# Editing a nanobody against ribosomal protein bS6

The target is small ribosomal subunit protein bS6 from a Clostridiales bacterium.

Target sequence: MRKYEGIVLIKPTLEPEKALEVSNKLVKVLEDNGAKVVSQEKLEKTEKIAFEVKGHNAAYWQIFKFESEPTIITEFERICRIDDNVIRYMVVKDEVKRVNKVKENKKAKKETKNVDTQEETKKEEN

Starting nanobody, numbered sequentially along its chain: QVQLQESGGGLVQPGGSLRLSCAASGTVSFSSLMGWYRQAPGKERELVASITTFGAAMYAESVEGRFTISRDNVKNTLYLQMNSLKPEDTAMYYCRDIRRRSWGQGTQVTVSS

In silico complex, binder last:
């Protein structure tokens, strides 16, 4: 399973309770398709958006964090596409980085190690 | 509540570049939605760019293609790379944690020939 972020902009003209119903429908779509929804945000207020979308300059911003197989994303997007209350949607995956010691690396150093600053205050890119 | 501190503003010639930074104080991580706003003299504060935890970004049309928002979730730092600056980009620029509705103090960007 991989980690995803689903960003869904919901019409600002809905009452908060209706916006929450749209959000809950989308959670059920994810869960019915085998996703583990890690978080869902409250939709108490709208926020401005950077450009007009379908005649609106604000939206309820729902950002789901979920874990799933990649194959379910198409169905989630299809449901978002046909819901008239969803004015924009996007799914972004967490790009997996290999955790190896490379973070350190980087270094062009001289030889002697940095001895001293062995305090915890040294923060290179560890 | 998160305390936000911007830096990187200044005076620059048209066509130039600046990189703004915003750091959160303490151990509080940024929320799922961060943004840069700006307010030019005599105008309302406007959203310039927003970005989610995994990097989904949205830009105002007036800056798309010239500005790039990014965030480093490990360092808890938000950036705005501003290229091809124009006099109309002159404004006070603010970092915002949109979900927490927290604002930074602002950093002035002046683009003047």
């Amino acid at each position: 399973m991989r980690k995803y972020e689903g960003i869904v902009l919901i019409k600002p003209t809905l009452e908060p309770e209706k916006a929450l119903e749209v959000s809950n429908k989308l959670v059920k779509v994810l869960e019915d398709n085998g996703a583990k929804v890690v978080s869902q945000e409250k939709l108490e207020k709208t926020e401005k958006i950077a450009f007009e979308v379908k005649g609106h300059n604000a939206a309820y911003w729902q950002i789901f964090k979920f874990e799933s197989e990649p194959t379910i994303i198409t169905e989630f997007e299809r449901i978002c596409r046909i819901d008239d209350n969803v004015i924009r949607y996007m799914v972004v995956k967490d790009e997996v980085k290999r955790v190896n010691k490379v973070k350190e690396n980087k270094k062009a150093k001289k030889e002697t190690k940095n001895v001293d600053t062995q305090e915890e205050t040294k923060k290179e890119e560890n | 509540q998160v305390q936000l501190q911007e830096s990187g503003g200044g005076l620059v010639q048209p066509g130039g570049s600046l990189r703004l930074s915003c750091a959160a104080s303490g151990t509080v991580s940024f929320s799922s939605l961060m943004g840069w706003y700006r307010q030019a003299p005599g105008k309302e504060r406007e959203l310039v760019a927003s970005i989610t935890t995994f990097g989904a970004a949205m830009y105002a049309e007036s800056v798309e293609g010239r500005f790039t928002i990014s965030r480093d979730n490990v360092k808890n730092t938000l950036y705005l790379q501003m290229n091809s600056l124009k006099p109309e980009d002159t404004a006070m620029y603010y970092c915002r944690d949109i979900r927490r509705r927290s604002w930074g103090q602002g950093t002035q960007v002046t683009v003047s020939s």

Every structure here was predicted, and every verdict on binding was computed from those models rather than measured.

## 1. M58I and R99I

We begin with M58I in CDR2 and R99I in CDR3, which brought a large predicted loss. The binder's M58 had rested against target I49, F51 and W61, while its R99 made a salt bridge to target E41 and a hydrogen bond to the W61 backbone. Isoleucine branches earlier than methionine and cannot make arginine's bonds, so either edit could have mattered. The mutant had no reliable pose, and the starting design remained the incumbent.

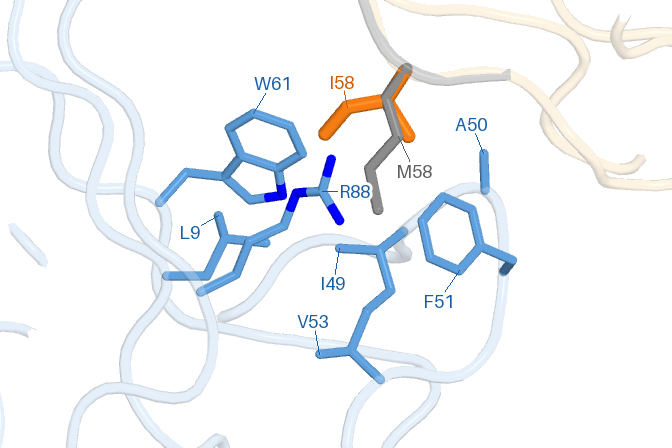
M58I overlaid on the earlier pose near target I49, F51 and W61, with the old side chain gray, the new one orange and target residues blue. Each close-up shows one of several predicted models, with close polar atoms joined by dashes; the text goes by what most predictions agree on, which may be fewer bonds.

## 2. T53S and R100K

With T53S in CDR2 and R100K in CDR3, predicted affinity rose. Binder residue 53 kept its backbone hydrogen bond to target E5, but where threonine had leaned on target K65, serine hydrogen-bonded to it. Perhaps losing the methyl group freed the hydroxyl to turn. Binder residue 100 had no lasting contact in either form, though it may have contributed. Both edits entered the incumbent.

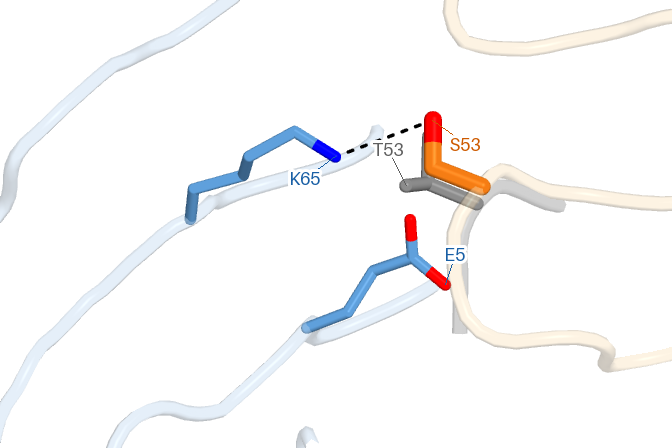
T53S beside target E5 and K65.

## 3. F54W and M58R

Two CDR2 edits, F54W and M58R, were predicted to be very harmful. The binder's F54 had lain against target Y4, E5, V92 and D94, and its M58 against target L9, F51 and W61. No trustworthy pose emerged. Tryptophan may have been too large, or arginine's charge unwelcome on that hydrophobic patch. Neither edit was kept.

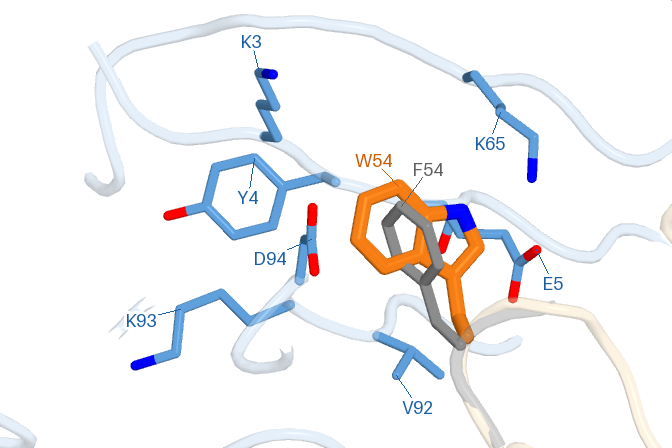
F54W overlaid on the earlier pose near target Y4, E5, V92 and D94.

## 4. F30L and R99I

Pairing F30L in CDR1 with R99I gave a predicted gain. Binder residue 30 made no steady contact before or after. Residue 99 gave up its bonds to target E41 and W61 and settled against target L43, a natural partner for isoleucine. As the pose shifted, binder S32 gained a hydrogen bond to target K65, and binder R101 no longer sat close to the like charge of target K45.

This mutant became the incumbent. Notice that R99I also appeared in mutant 1, which points to M58I as the likelier problem there, although the backgrounds differed.

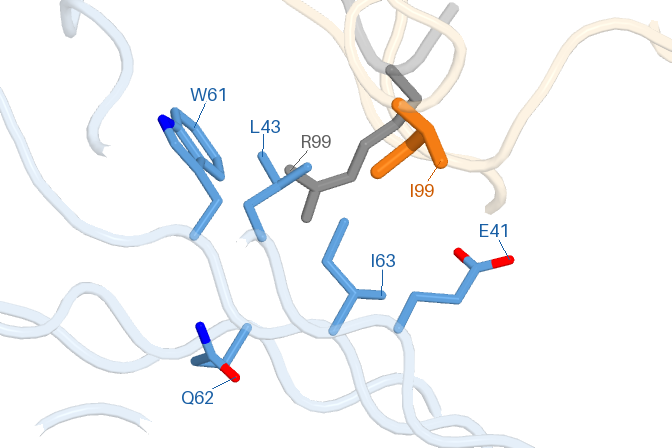
R99I among target E41, L43 and W61.

## 5. S32T and R101S

Predicted affinity fell with S32T in CDR1 and R101S in CDR3. Binder T32 still touched target I63 and hydrogen-bonded to K65, but lacked serine's bond to E41. The short, neutral S101 could not replace arginine's salt bridge to target E47. Either missing interaction might explain the drop, and the incumbent stayed.

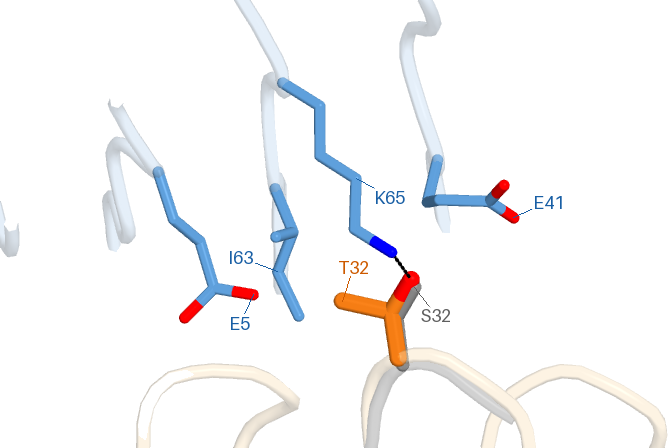
S32T near target E41, I63 and K65.

## 6. F54S and Y59T

A large predicted loss followed F54S and Y59T, both in CDR2. Binder F54 had spread across target Y4, E5, K65, V92, K93 and D94, whereas Y59 only grazed target A50 and F51. Serine could hardly cover the ring's footprint, making F54S the stronger suspect. The mutant could not be placed with confidence and was dropped.

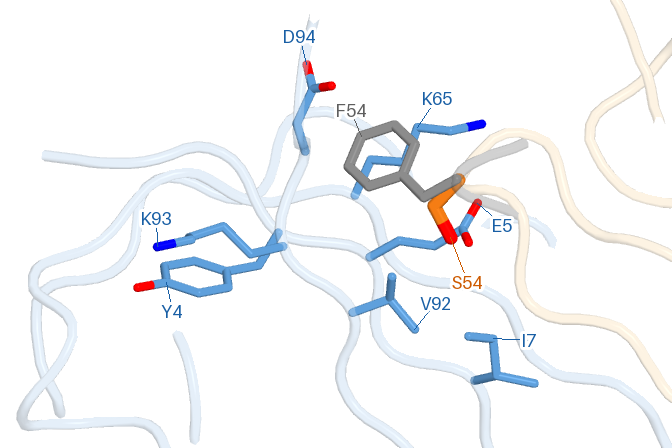
F54S overlaid on the earlier pose near target Y4, E5, V92 and K93.

## 7. S32A and Y59L

S32A together with Y59L was expected to enhance affinity. Binder A32 kept the contact with target I63 while surrendering the hydrogen bonds to E41 and K65. Binder L59, like the tyrosine, only brushed target A50 and F51. The pose moved, and binder I99 now also reached target E41.

Why would fewer hydrogen bonds do better? Exposed bonds compete with water and can be worth little, so the new seating may have mattered more. The contacts do not settle it. Both edits joined the incumbent.

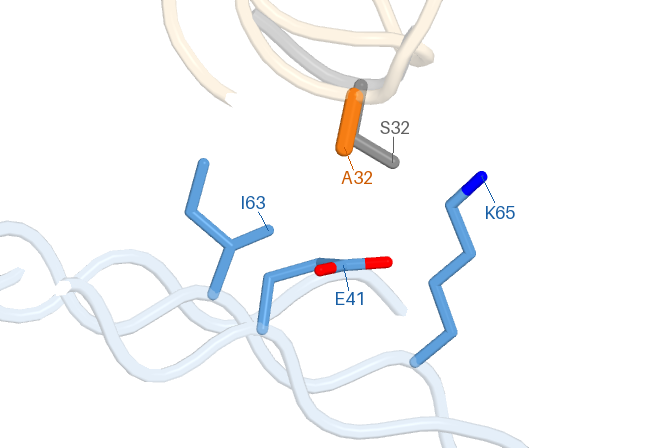
S32A near target E41, I63 and K65.

## 8. A32S and R101K

The reversal A32S, combined with R101K, left predicted affinity about the same. Binder S32 recovered its hydrogen bonds to target E41 and K65. Binder K101 preserved the salt bridge to target E47 but lost arginine's contact with K45, and a shift in pose brought binder F54 against target K65. Lysine seemed a workable substitute, unless opposing effects cancelled. The incumbent was retained.

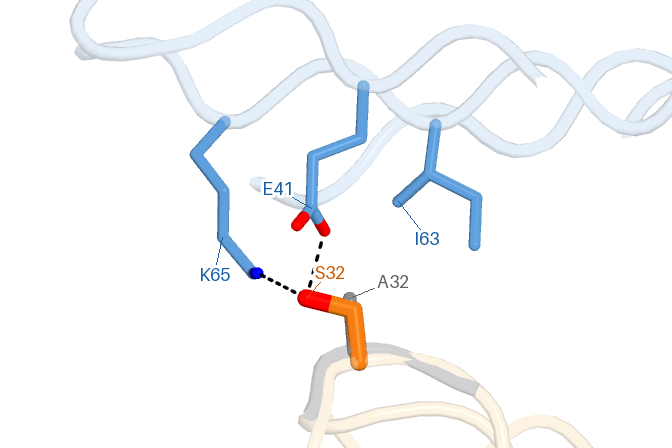
A32S near target E41, I63 and K65.

## 9. T52D and S53G

Neighbouring CDR2 edits T52D and S53G made predicted affinity fall sharply. Binder T52 had hydrogen-bonded to target E5 and touched I7, while S53 bonded to E5 through its backbone and also to K65. Aspartate would bring negative charge beside a glutamate, and glycine would remove a hydroxyl and loosen the loop. With no dependable pose, these remained inferences, and the pair was discarded.

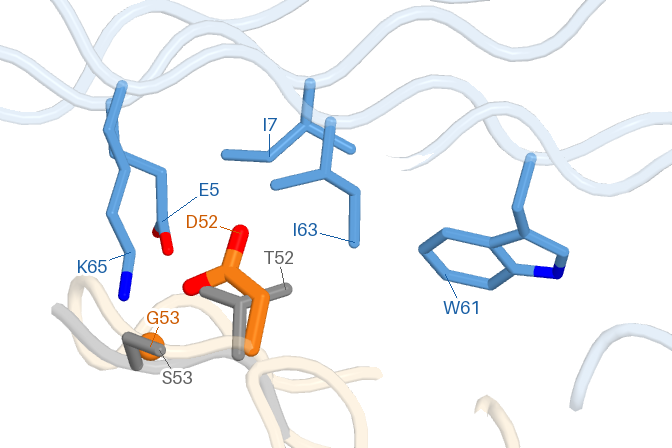
T52D and S53G overlaid on the earlier pose near target E5, I7 and K65.

## 10. L59F and I99T

L59F with I99T was expected to reduce affinity greatly, and the incumbent stood. Binder L59 had been peripheral, but I99 had nestled against target E41 and L43. Threonine, smaller and more polar, may have covered that leucine poorly. The binder's position was too uncertain to confirm this.

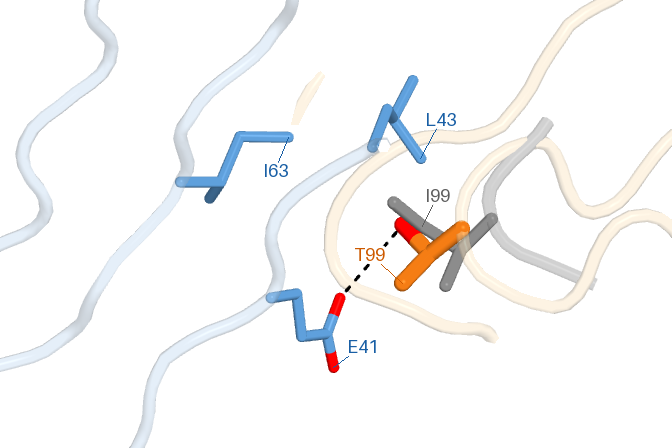
I99T near target E41 and L43.

## 11. S53T and L59Y

Restoring two original residues through S53T and L59Y produced a predicted loss. Binder T53 kept the bonds to target E5 and K65, even adding side-chain bonding to E5 and close contact with K65. Binder Y59 skimmed target A50 and F51 as leucine had. The contacts therefore did not explain the loss, a reminder that more of them need not mean better. Serine and leucine stayed.

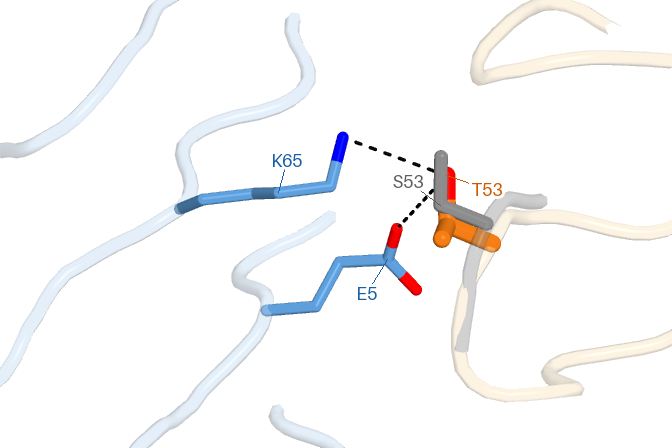
S53T beside target E5 and K65.

## 12. L59I and I98P

For L59I with the CDR3 edit I98P, the predicted loss was severe. Binder I98 had rested on target E47, the salt-bridge partner of binder R96 and R101. Proline restricts the backbone and might have bent this loop away, though branching at position 59 could also have hurt. The mutant lacked a credible pose and was set aside.

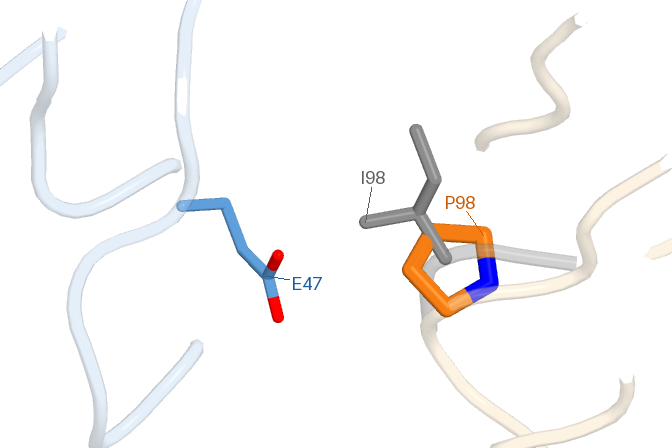
I98P overlaid on the earlier pose beside target E47.

## 13. F54L and M58L

Predicted affinity dropped steeply with F54L and M58L, and no reliable placement was found. Both edits preserved hydrophobic character. But leucine lacks the flat face that binder F54 offered target Y4 and V92, and the flexible reach of M58 toward target F51 and W61. Shape apparently mattered at one or both sites, so the incumbent held.

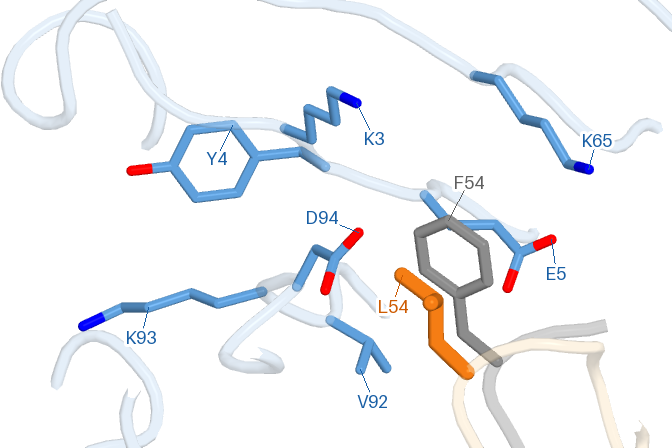
F54L near target Y4, E5, V92 and K93.

## 14. S53D and I99S

The combination of S53D and I99S was predicted to be strongly harmful and was not kept. Aspartate at binder position 53 might have paired with target K65, but it would also have approached the negative E5. Serine at 99 removed the hydrocarbon that had met target L43. The pose was unresolved, leaving either explanation open.

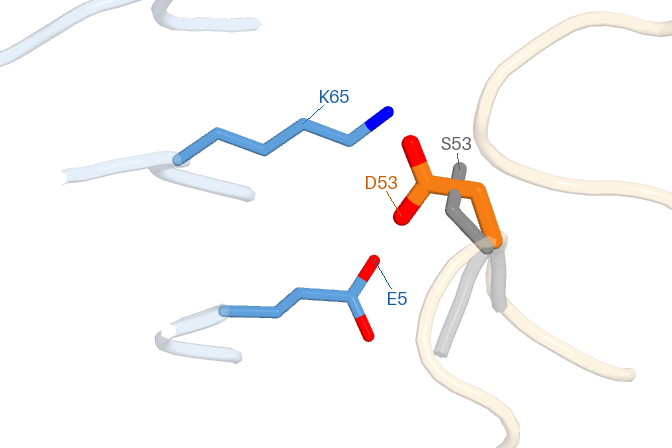
S53D overlaid on the earlier pose beside target E5 and K65.

## 15. A56F and M58Y

Adding aromatic rings to CDR2 through A56F and M58Y led to a large predicted loss. Binder A56 had lightly touched target I7, M90 and V92, with M58 against F51 and W61. Such hydrophobic surroundings might seem inviting, but there may have been no room for rings. No convincing pose resulted, and the incumbent remained.

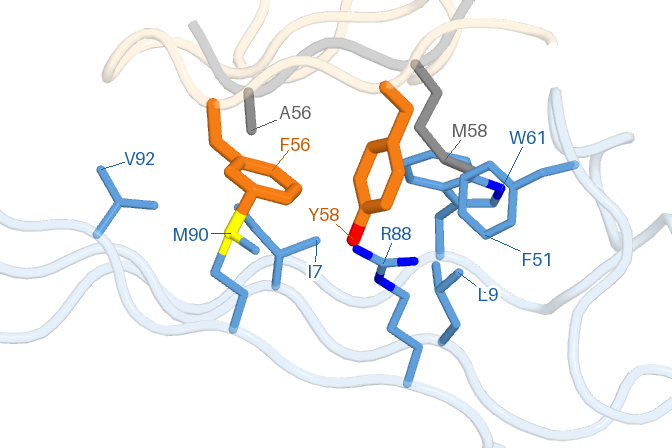
A56F and M58Y near target I7, F51, W61 and M90.

## 16. F54W and R96E

F54W, now with R96E in CDR3, was expected to reduce affinity drastically. Binder R96 had formed a salt bridge with target E47, so glutamate would turn attraction into repulsion. Tryptophan again enlarged the ring beside target Y4 and V92, but was never tested alone. The pose was unreliable, and both edits were dropped.

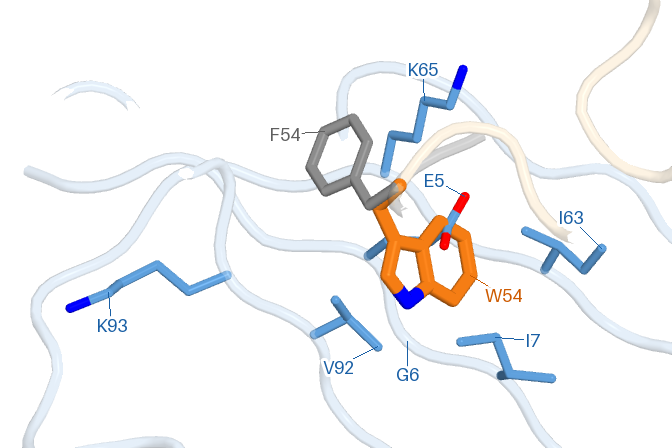
F54W overlaid on the earlier pose near target E5, V92 and K93.

## 17. L59I and I99K

With L59I and I99K, predicted affinity fell a long way, and the incumbent stayed. Lysine at binder position 99 might have paired with target E41, as arginine once did, but would have sacrificed isoleucine's fit against L43. Charge cannot be the whole story, since arginine had been accommodated. L59I, shared with mutant 12, was also a suspect, and no firm pose was available to decide.

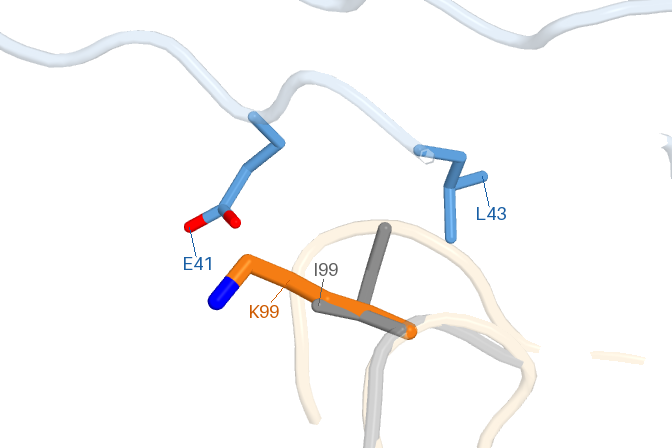
I99K overlaid on the earlier pose near target E41 and L43.

## What this target wants

The best design was mutant 7, carrying F30L, S32A, T53S, Y59L, R99I and R100K. It had a confidently modelled interface and a large predicted gain over the start.

Final sequence: QVQLQESGGGLVQPGGSLRLSCAASGTVSLSALMGWYRQAPGKERELVASITSFGAAMLAESVEGRFTISRDNVKNTLYLQMNSLKPEDTAMYYCRDIIKRSWGQGTQVTVSS

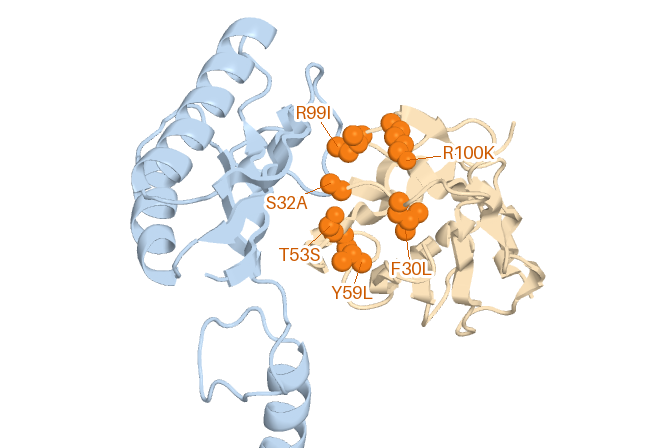
The final complex, with the target pale blue, the binder pale orange and side chains that differ from the start as orange spheres.

Because edits always came in pairs, the lessons for single positions are inferences. In CDR2, the predictions favor phenylalanine at binder position 54, against target Y4, V92 and their neighbours, and methionine at 58, against target F51 and W61. Every mutant that replaced either fared far worse. They also favor small hydroxyl side chains near target E5 and K65: threonine at 52 and serine at 53.

In CDR3, the predictions favor positive charges at binder positions 96 and 101 facing target E47, with lysine apparently acceptable at 101. Isoleucine suited 98, beside that glutamate, and 99, against target L43. Binder A32 and L33 covered target I63, and framework L47 met target I49 and A50, though L33 and L47 were never varied.

The predictions argue against acidic residues near target E5 or E47, a large ring at binder position 56, proline at 98, small polar residues at 99, and possibly threonine or isoleucine at 59. Above all, they favor keeping the close hydrophobic fit and the salt bridges to target E47 over collecting extra hydrogen bonds.